A proline in a loop of bacterial single-stranded DNA-binding protein, with a tyrosine and an aspartate close by, marked the site where an antibody Fv was placed. All structures and binding effects here are model predictions, and experiments might show otherwise.

Target sequence: MNKVILMGHLGKEPDLKYTPDGKAIASFSLATTKKYKQESKTEWHNITAWEKLAEICSQYLKKGSKILCEGEINYQSWEKDGQKHYKTVITISNMEMLDKKEKDDSPF

Starting Fv, numbered sequentially along each chain: VH: QVQLQQPGAELVKPGASVKLSCKASGYDVTYAYSNWVKQRPGQGLEWIGNIFYPNGNAHYNEKFKNKATLTVDTSSSTAYMQLSSLTSDDSAVYYCANFKGDFFYWGQGTLVTVSA VL: DIVMTQAAPSVPVTPGESVSISCRSSKSLLEIFGDEYLYWFLQRPGQSPQLLIYRVSNLYSGVPDRFSGSGSGTAFTLRISRVEAEDVGVYYCLQLTIDEGTFGAGTKLELK

Predicted complex (target, then binder):
Amino acid sequence: MNKVILMGHLGKEPDLKYTPDGKAIASFSLATTKKYKQESKTEWHNITAWEKLAEICSQYLKKGSKILCEGEINYQSWEKDGQKHYKTVITISNMEMLDKKEKDDSPF
Amino acid sequence: QVQLQQPGAELVKPGASVKLSCKASGYDVTYAYSNWVKQRPGQGLEWIGNIFYPNGNAHYNEKFKNKATLTVDTSSSTAYMQLSSLTSDDSAVYYCANFKGDFFYWGQGTLVTVSA
Amino acid sequence: DIVMTQAAPSVPVTPGESVSISCRSSKSLLEIFGDEYLYWFLQRPGQSPQLLIYRVSNLYSGVPDRFSGSGSGTAFTLRISRVEAEDVGVYYCLQLTIDEGTFGAGTKLELK
């Protein structure tokens, strides 16, 4: 079993791209905050969504959007200029928007 | 069922331009790339570039970015490649190739002959 | 730019032999999303190329199971067990990323 569940806020709007065979990919960072004693610690997670979920995320999510999501954790590595690079990515299978949207309250 | 229709041949003069077509049928081209490939007689395949039907974003092999211009007309399911400033080096078969799902389908190719 | 190298321009083969065709990339093809868009095609004389293997190791529908693909990163192999006369032609690898594509130079499979 490989399951990750996160609730947090987007650091920026999703980056939407398409694979060579036309599958949508949305990438964004998600901040989760944990209180420990008298301090707050924020962890940043690299989130990837695919296909229809990617389009939904790209269409509706903005910097600061609050979501609940679940998926699987993946560990990636590659070489560039003779150095090893590592990235931990969470591929989500489900996302729920938790923001309450206010109507335009202009009295006019 | 997937079919990519290309004209069989084009005869053009040096220095002119030609616009090649690739009409897709048998599937929905939404969220599909159209790829273009060059093959000179007796030679290998060269990737020219691709273009994404929904938004018209194109990517080019550096070798061809000043030679080829890719466009799409999603309403007619047709992709186009314009080749400019033609020389004898441009005489080749030009294929279009598209994805449907995981699978990569080829047209029959258009033979472009630049008469010297 | 990613360069794809097929080191052997031709491979002579006797029917019934097994052969391997190599394709190497100048950079790792392992995408950040875990997929490698590496394809194998066969082009028979006078025909358009035809798909054999998609995304490294997946066999295209209708292709005999004596064809297989393997590899990762920078090194990829097309294997043909028990070569038949209809397998003659030129084999190309193709890599695709979001914004780039590159064919290998091709490997011609010839009967001895």

That proline, target Pro20, lay among heavy-chain Tyr33 and Phe99 and light-chain Tyr37 and Leu96. Heavy-chain Tyr31, Tyr33 and Phe52 gathered around target Tyr18, while light-chain Tyr37 hydrogen-bonded to target Asp21. Other light-chain residues reached target Lys17, Trp50 and Gln76. This Fv was the first working design.

Basically, heavy-chain p.Tyr31Val with p.Tyr33Asn pushed predicted binding downward. Both tyrosines had rested on target Tyr18, with Tyr31 hydrogen-bonding to target Glu55 and Tyr33 to the Tyr18 backbone. The variant could not be placed reliably and was dropped. Lost aromatic surface may have been the cause, though neither mutation could be singled out.

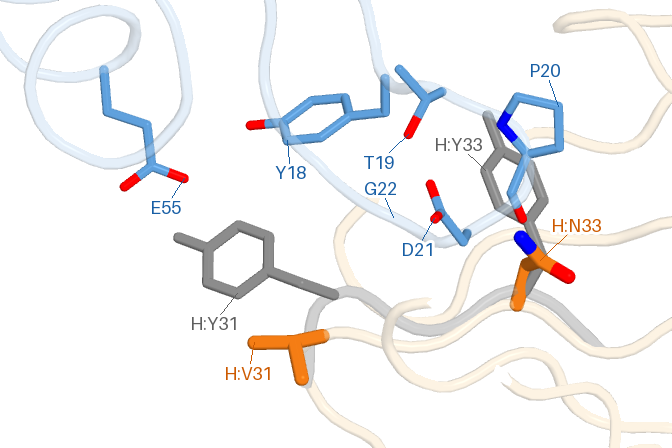
Heavy-chain p.Tyr31Val and p.Tyr33Asn are overlaid on the earlier pose, with old side chains gray, new ones orange, and target residues, including Tyr18, Pro20 and Glu55, blue. The close-ups each come from a single predicted structure, whose polar contacts are dashed; the text counts only contacts that most of the models share.

Heavy-chain p.Phe99Tyr, when placed in the working design, shifted modelled binding unfavorably. The phenylalanine had lain against target Pro20 and Asp21, and the tyrosine version gave no dependable pose. Perhaps the added hydroxyl lacked room or a partner beside the loop. Phenylalanine stayed.

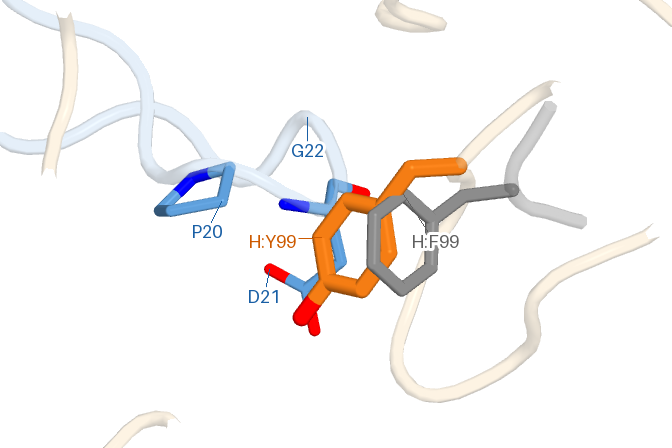
Heavy-chain p.Phe99Tyr is overlaid on the earlier pose beside target Pro20 and Asp21.

According to the prediction, the variant with heavy-chain p.Phe52Met and light-chain p.Gly34Leu bound better than the working design. Methionine kept the contact with target Tyr18, and leucine reached target Thr19, where glycine had made no lasting contact. New packing may have outweighed the loss of heavy-chain Tyr33's hydrogen bond to the target backbone. Both mutations were carried forward.

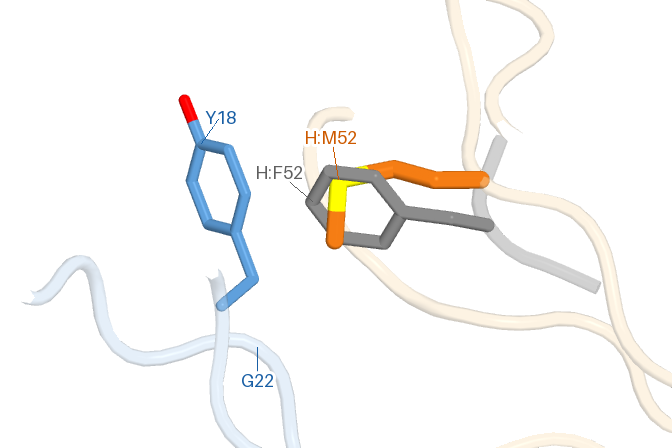
Heavy-chain p.Phe52Met is shown with target Tyr18 and Gly22.

Heavy-chain p.Met52Leu with light-chain p.Leu34Asp pushed predicted binding sharply downward. The replaced residues had touched target Tyr18 and Thr19, respectively, and no trustworthy pose remained. A carboxylate would plausibly be costly in a spot that suited leucine, but the branched replacement for methionine could also have hurt. Neither was kept.

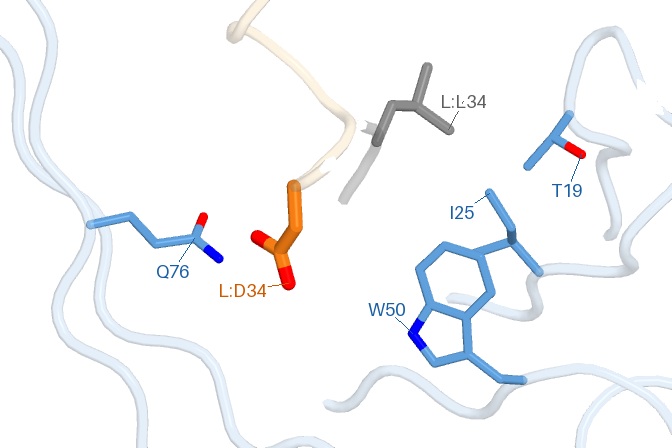
Light-chain p.Leu34Asp is overlaid on the earlier pose near target Thr19, Ile25 and Trp50.

Light-chain p.Ser28Ala and p.Leu96Val, once in the working design, shifted computed binding very unfavorably, and were discarded. The serine had no consistent target contact, whereas the leucine, in CDR-L3, had met target Pro20. Valine may have been too short to reach the proline, although the variant's placement was too uncertain to tell.

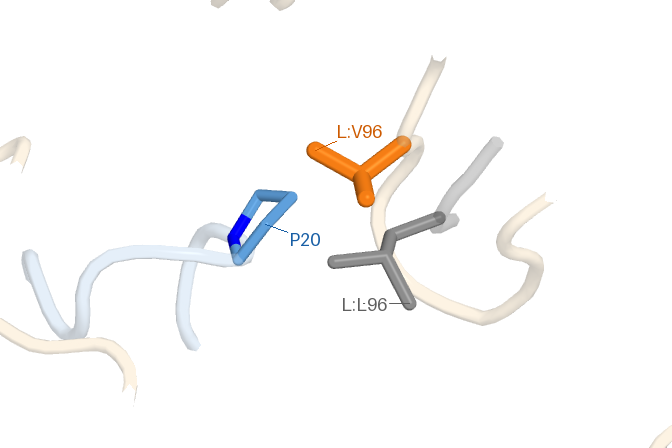
Light-chain p.Leu96Val is shown beside target Pro20.

The heavy-chain p.Tyr31Trp variant was predicted to bind about as well as the working design. Tryptophan leaned on target Tyr18 just as tyrosine had, so the larger ring apparently added little at this CDR-H1 position. Tyrosine was retained.

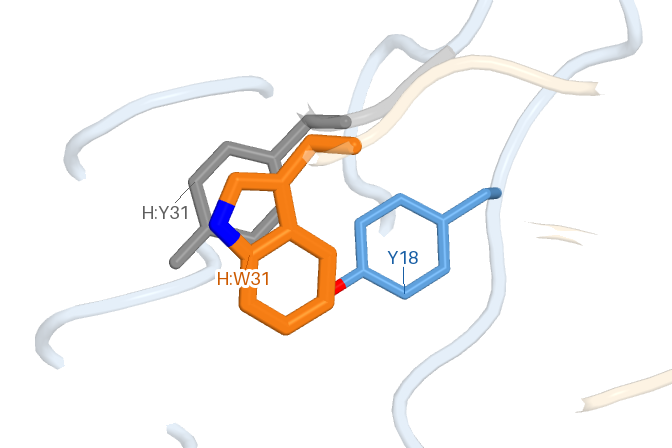
Heavy-chain p.Tyr31Trp is shown with target Tyr18.

Basically, heavy-chain p.Tyr31Gly moved predicted binding neither up nor down. Glycine gave up target Tyr18 and only grazed target Gly22. Meanwhile, heavy-chain Gly101 gained a backbone hydrogen bond with target Asp21, and heavy-chain Asp102 no longer sat near that like charge. These changes may have offset the missing ring. The mutation was not adopted.

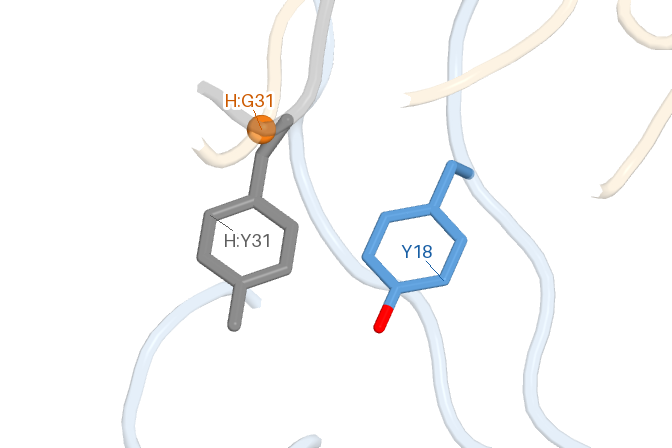
Heavy-chain p.Tyr31Gly is shown with target Tyr18.

Placing heavy-chain p.Phe99Met and light-chain p.Leu96Tyr in the working design shifted modelled binding far for the worse. Both original residues had bordered target Pro20, and the variant, which was rejected, had no convincing pose. Moving bulk from one side of the proline to another may have spoiled the fit.

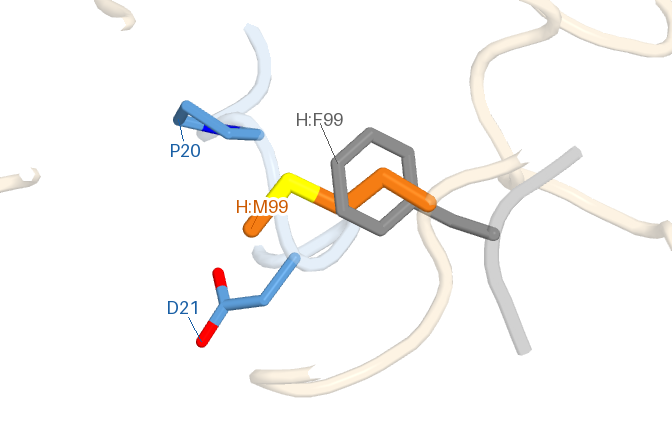
Heavy-chain p.Phe99Met appears beside target Pro20 and Asp21.

According to the prediction, the heavy-chain p.Tyr33Trp variant bound better than the working design, which it replaced. Tryptophan preserved the packing against target Tyr18 and Pro20 and added a hydrogen bond to the target Thr19 backbone. An indole offers a broad face and an NH donor, which probably suited this loop. Nearby, heavy-chain Gly101 bonded backbone to backbone with target Asp21, heavy-chain Asp102 left that residue's vicinity, and heavy-chain Phe99 lost its packing on the loop.

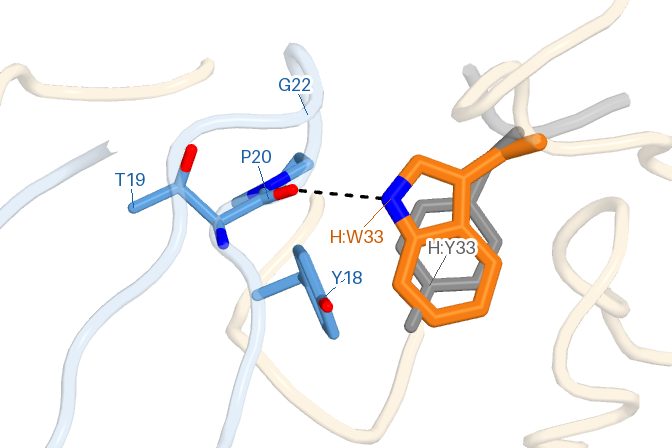
Heavy-chain p.Tyr33Trp is shown with target Tyr18, Thr19 and Pro20.

Together, heavy-chain p.Pro54Leu and p.Gly56Ser and light-chain p.Leu29Tyr pushed predicted binding upward. None of these positions had held a steady contact. Now the leucine lay against target Tyr18, the tyrosine brushed target Ser77 and Trp78, and the serine remained unengaged. Heavy-chain Tyr31 also regained its hydrogen bond to target Glu55. Fuller nonpolar cover of Tyr18 was a plausible but unisolated cause, and all three mutations were kept.

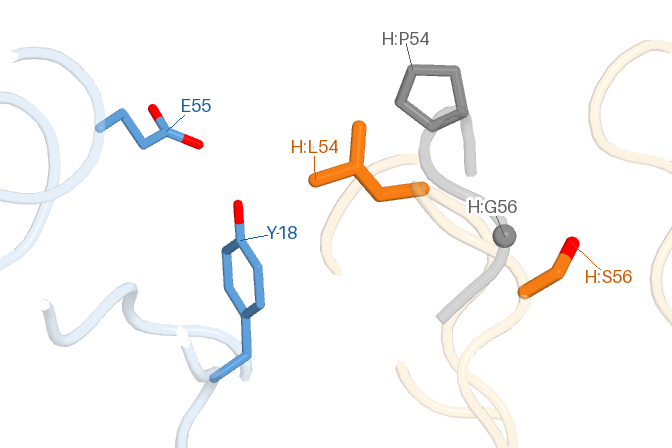
Heavy-chain p.Pro54Leu and p.Gly56Ser appear with target Tyr18 and Glu55.

Heavy-chain p.Gly101Tyr and light-chain p.Leu96Asn, added to the working design, shifted computed binding very unfavorably. The glycine had supplied the backbone bond to target Asp21, and the leucine had flanked target Pro20. With no reliable pose, crowding in CDR-H3 and a polar amide beside the proline both remained possible explanations. The pair was dropped.

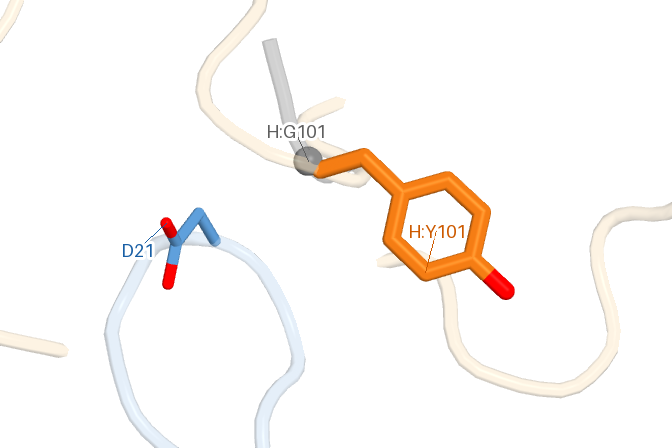
Heavy-chain p.Gly101Tyr is overlaid on the earlier pose beside target Asp21.

In the prediction, the variant with light-chain p.Leu30Ala and p.Phe33His bound much like the working design, which stood unchanged. Alanine skimmed target residues Gln76 to Trp78, where leucine had grazed only Trp78, and histidine lost phenylalanine's faint touch on Gln76. Light-chain Leu34 also came off target Trp50. These contacts seemed to contribute little.

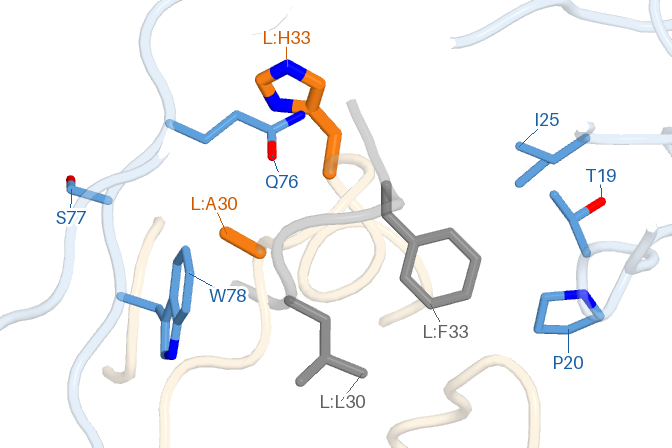
Light-chain p.Leu30Ala and p.Phe33His appear with target Ile25, Gln76, Ser77 and Trp78.

Light-chain p.Leu30Gly with p.Tyr37Lys drove predicted binding steeply downward, and both were set aside. Glycine, like leucine, hardly met the target. Tyrosine had spanned target Thr19, Pro20 and Asp21 while hydrogen-bonding to the aspartate; lysine offered only a salt bridge to it. The pose moved, and light-chain Leu34 left target Trp50. Charge pairing apparently could not replace the ring's packing.

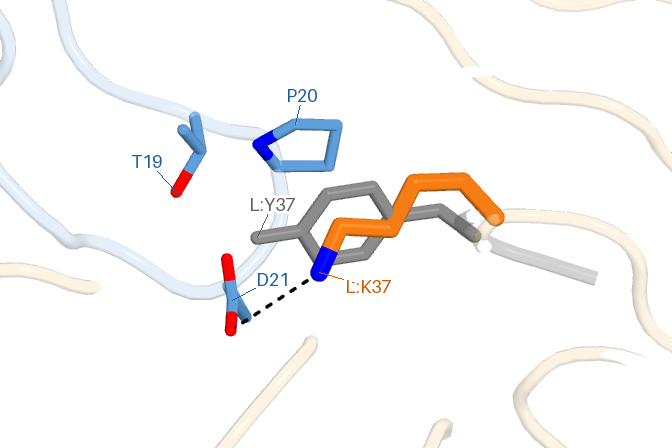
Light-chain p.Tyr37Lys is shown with target Thr19, Pro20 and Asp21.

Light-chain p.Ile98Leu, when placed in the working design, left modelled binding about where it was. Both isomers rested against target Lys17 and Thr19, suggesting that branching mattered little here, although light-chain Leu34 again lost target Trp50. Isoleucine stayed.

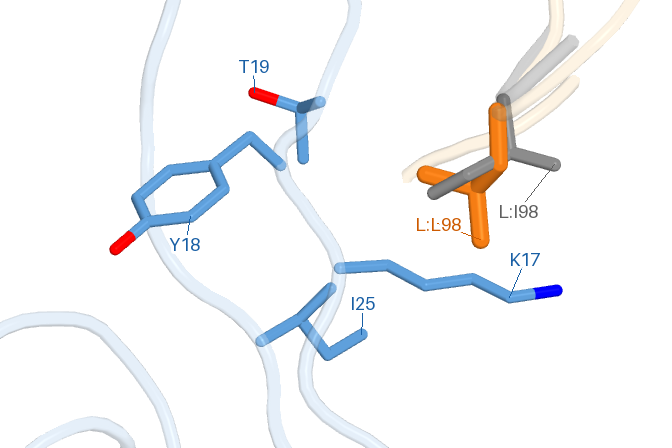
Light-chain p.Ile98Leu appears beside target Lys17 and Thr19.

The heavy-chain p.Lys100Ile variant was predicted to bind far worse than the working design and was rejected. Lysine had only brushed target Asp21, and isoleucine made no stable contact. However, heavy-chain Gly101 lost its backbone bond to Asp21, and packing changed around target Glu55 and Trp50. A beta-branched residue may have reshaped CDR-H3, or the positive charge may have helped near the aspartate.

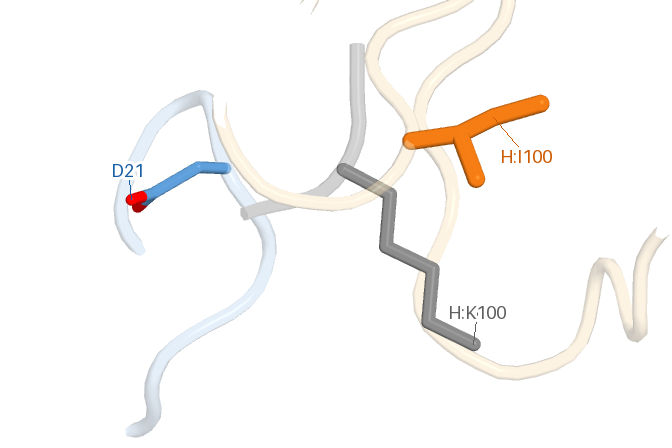
Heavy-chain p.Lys100Ile is shown with target Asp21.

Basically, heavy-chain p.Phe99Ala with light-chain p.Asp35Glu pushed predicted binding upward, and both entered the working design. By then the phenylalanine only grazed target Pro20, as did alanine, while glutamate lost aspartate's marginal contact with target Lys23. The contacts did not explain the gain.

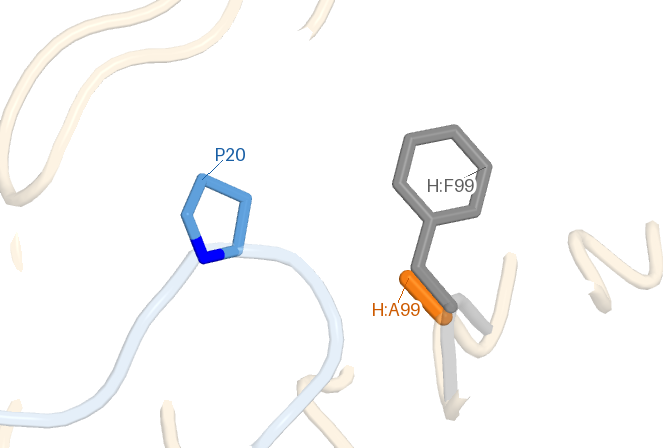
Heavy-chain p.Phe99Ala appears beside target Pro20.

Light-chain p.Ile32Gly and p.Tyr37Val, introduced together, shifted computed binding strongly for the worse and were not kept. Isoleucine had held target Gln76 through packing and a backbone hydrogen bond, and tyrosine had covered target Thr19 through Asp21. No credible pose emerged. Stripping side chains from two contact points probably cost too much, though their shares were unknown.

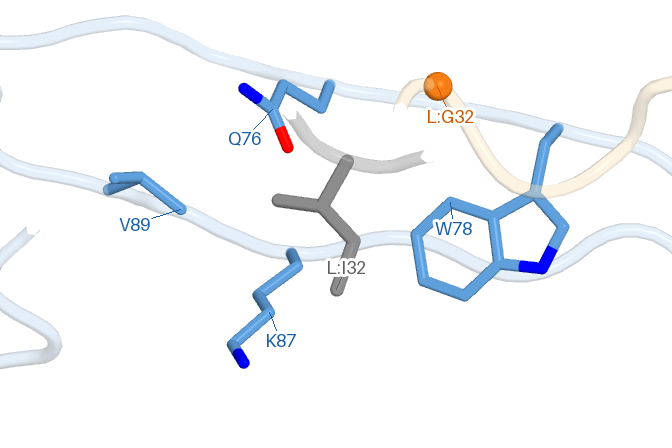
Light-chain p.Ile32Gly is overlaid on the earlier pose near target Gln76, Trp78 and Lys87.

According to the prediction, the variant with light-chain p.Leu30Gly alone bound about the same as the working design, so leucine stayed. Both residues made only glancing contact around target Ser77 and Trp78. Light-chain Ser28 gained packing on Trp78 and hydrogen bonds to the target Glu79 backbone, without evident benefit. This pointed to light-chain p.Tyr37Lys as the likelier source of harm in the earlier pairing.

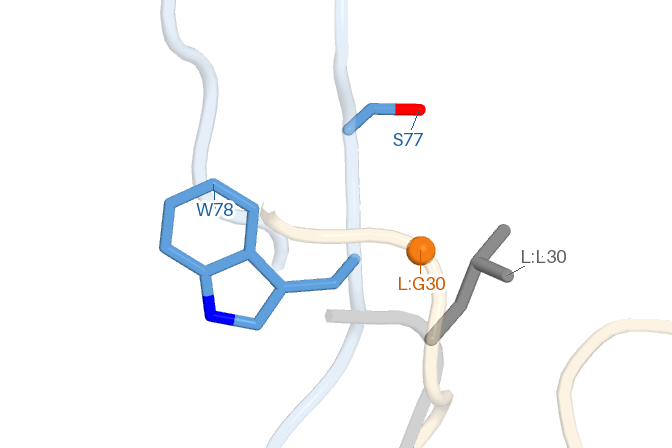
Light-chain p.Leu30Gly is shown with target Ser77 and Trp78.

The best design overall carried heavy-chain p.Tyr33Trp, p.Phe52Met, p.Pro54Leu, p.Gly56Ser and p.Phe99Ala, with light-chain p.Leu29Tyr, p.Gly34Leu and p.Asp35Glu. It was predicted to bind far better than the starting Fv, with moderate confidence in its interface.

Its sequence: VH: QVQLQQPGAELVKPGASVKLSCKASGYDVTYAWSNWVKQRPGQGLEWIGNIMYLNSNAHYNEKFKNKATLTVDTSSSTAYMQLSSLTSDDSAVYYCANAKGDFFYWGQGTLVTVSA VL: DIVMTQAAPSVPVTPGESVSISCRSSKSYLEIFLEEYLYWFLQRPGQSPQLLIYRVSNLYSGVPDRFSGSGSGTAFTLRISRVEAEDVGVYYCLQLTIDEGTFGAGTKLELK

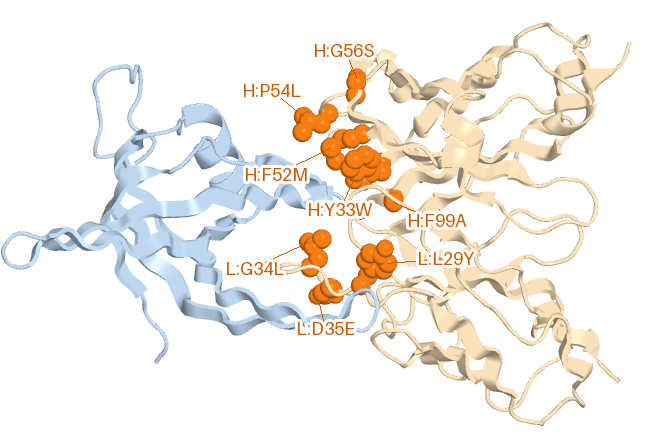
The whole complex is shown with the target pale blue, the binder pale orange, and side chains that differ from the start as orange spheres.

The predictions favored enclosing the target stretch from Tyr18 to Asp21. Target Tyr18 suited aromatic and nonpolar neighbors: heavy-chain Trp33, which also bonded to the target backbone, with Met52 and Leu54, while heavy-chain position 31 was tolerant. Target Pro20 was best served by that tryptophan and by light-chain Leu96 and Tyr37. Target Asp21 took hydrogen bonds from light-chain Tyr37 and the heavy-chain Gly101 backbone, plus a salt bridge from light-chain Arg55. Nonpolar light-chain residues at 32, 34 and 98 extended the interface to target Gln76, Trp50 and Lys17.

The predictions disfavored isoleucine in place of heavy-chain Lys100 and tyrosine at heavy-chain 99, where alanine was acceptable once Trp33 was present. They also argued against replacing light-chain Tyr37 or Leu96, enlarging heavy-chain Gly101, or putting an acid at light-chain 34, although each of those warnings came from paired mutations.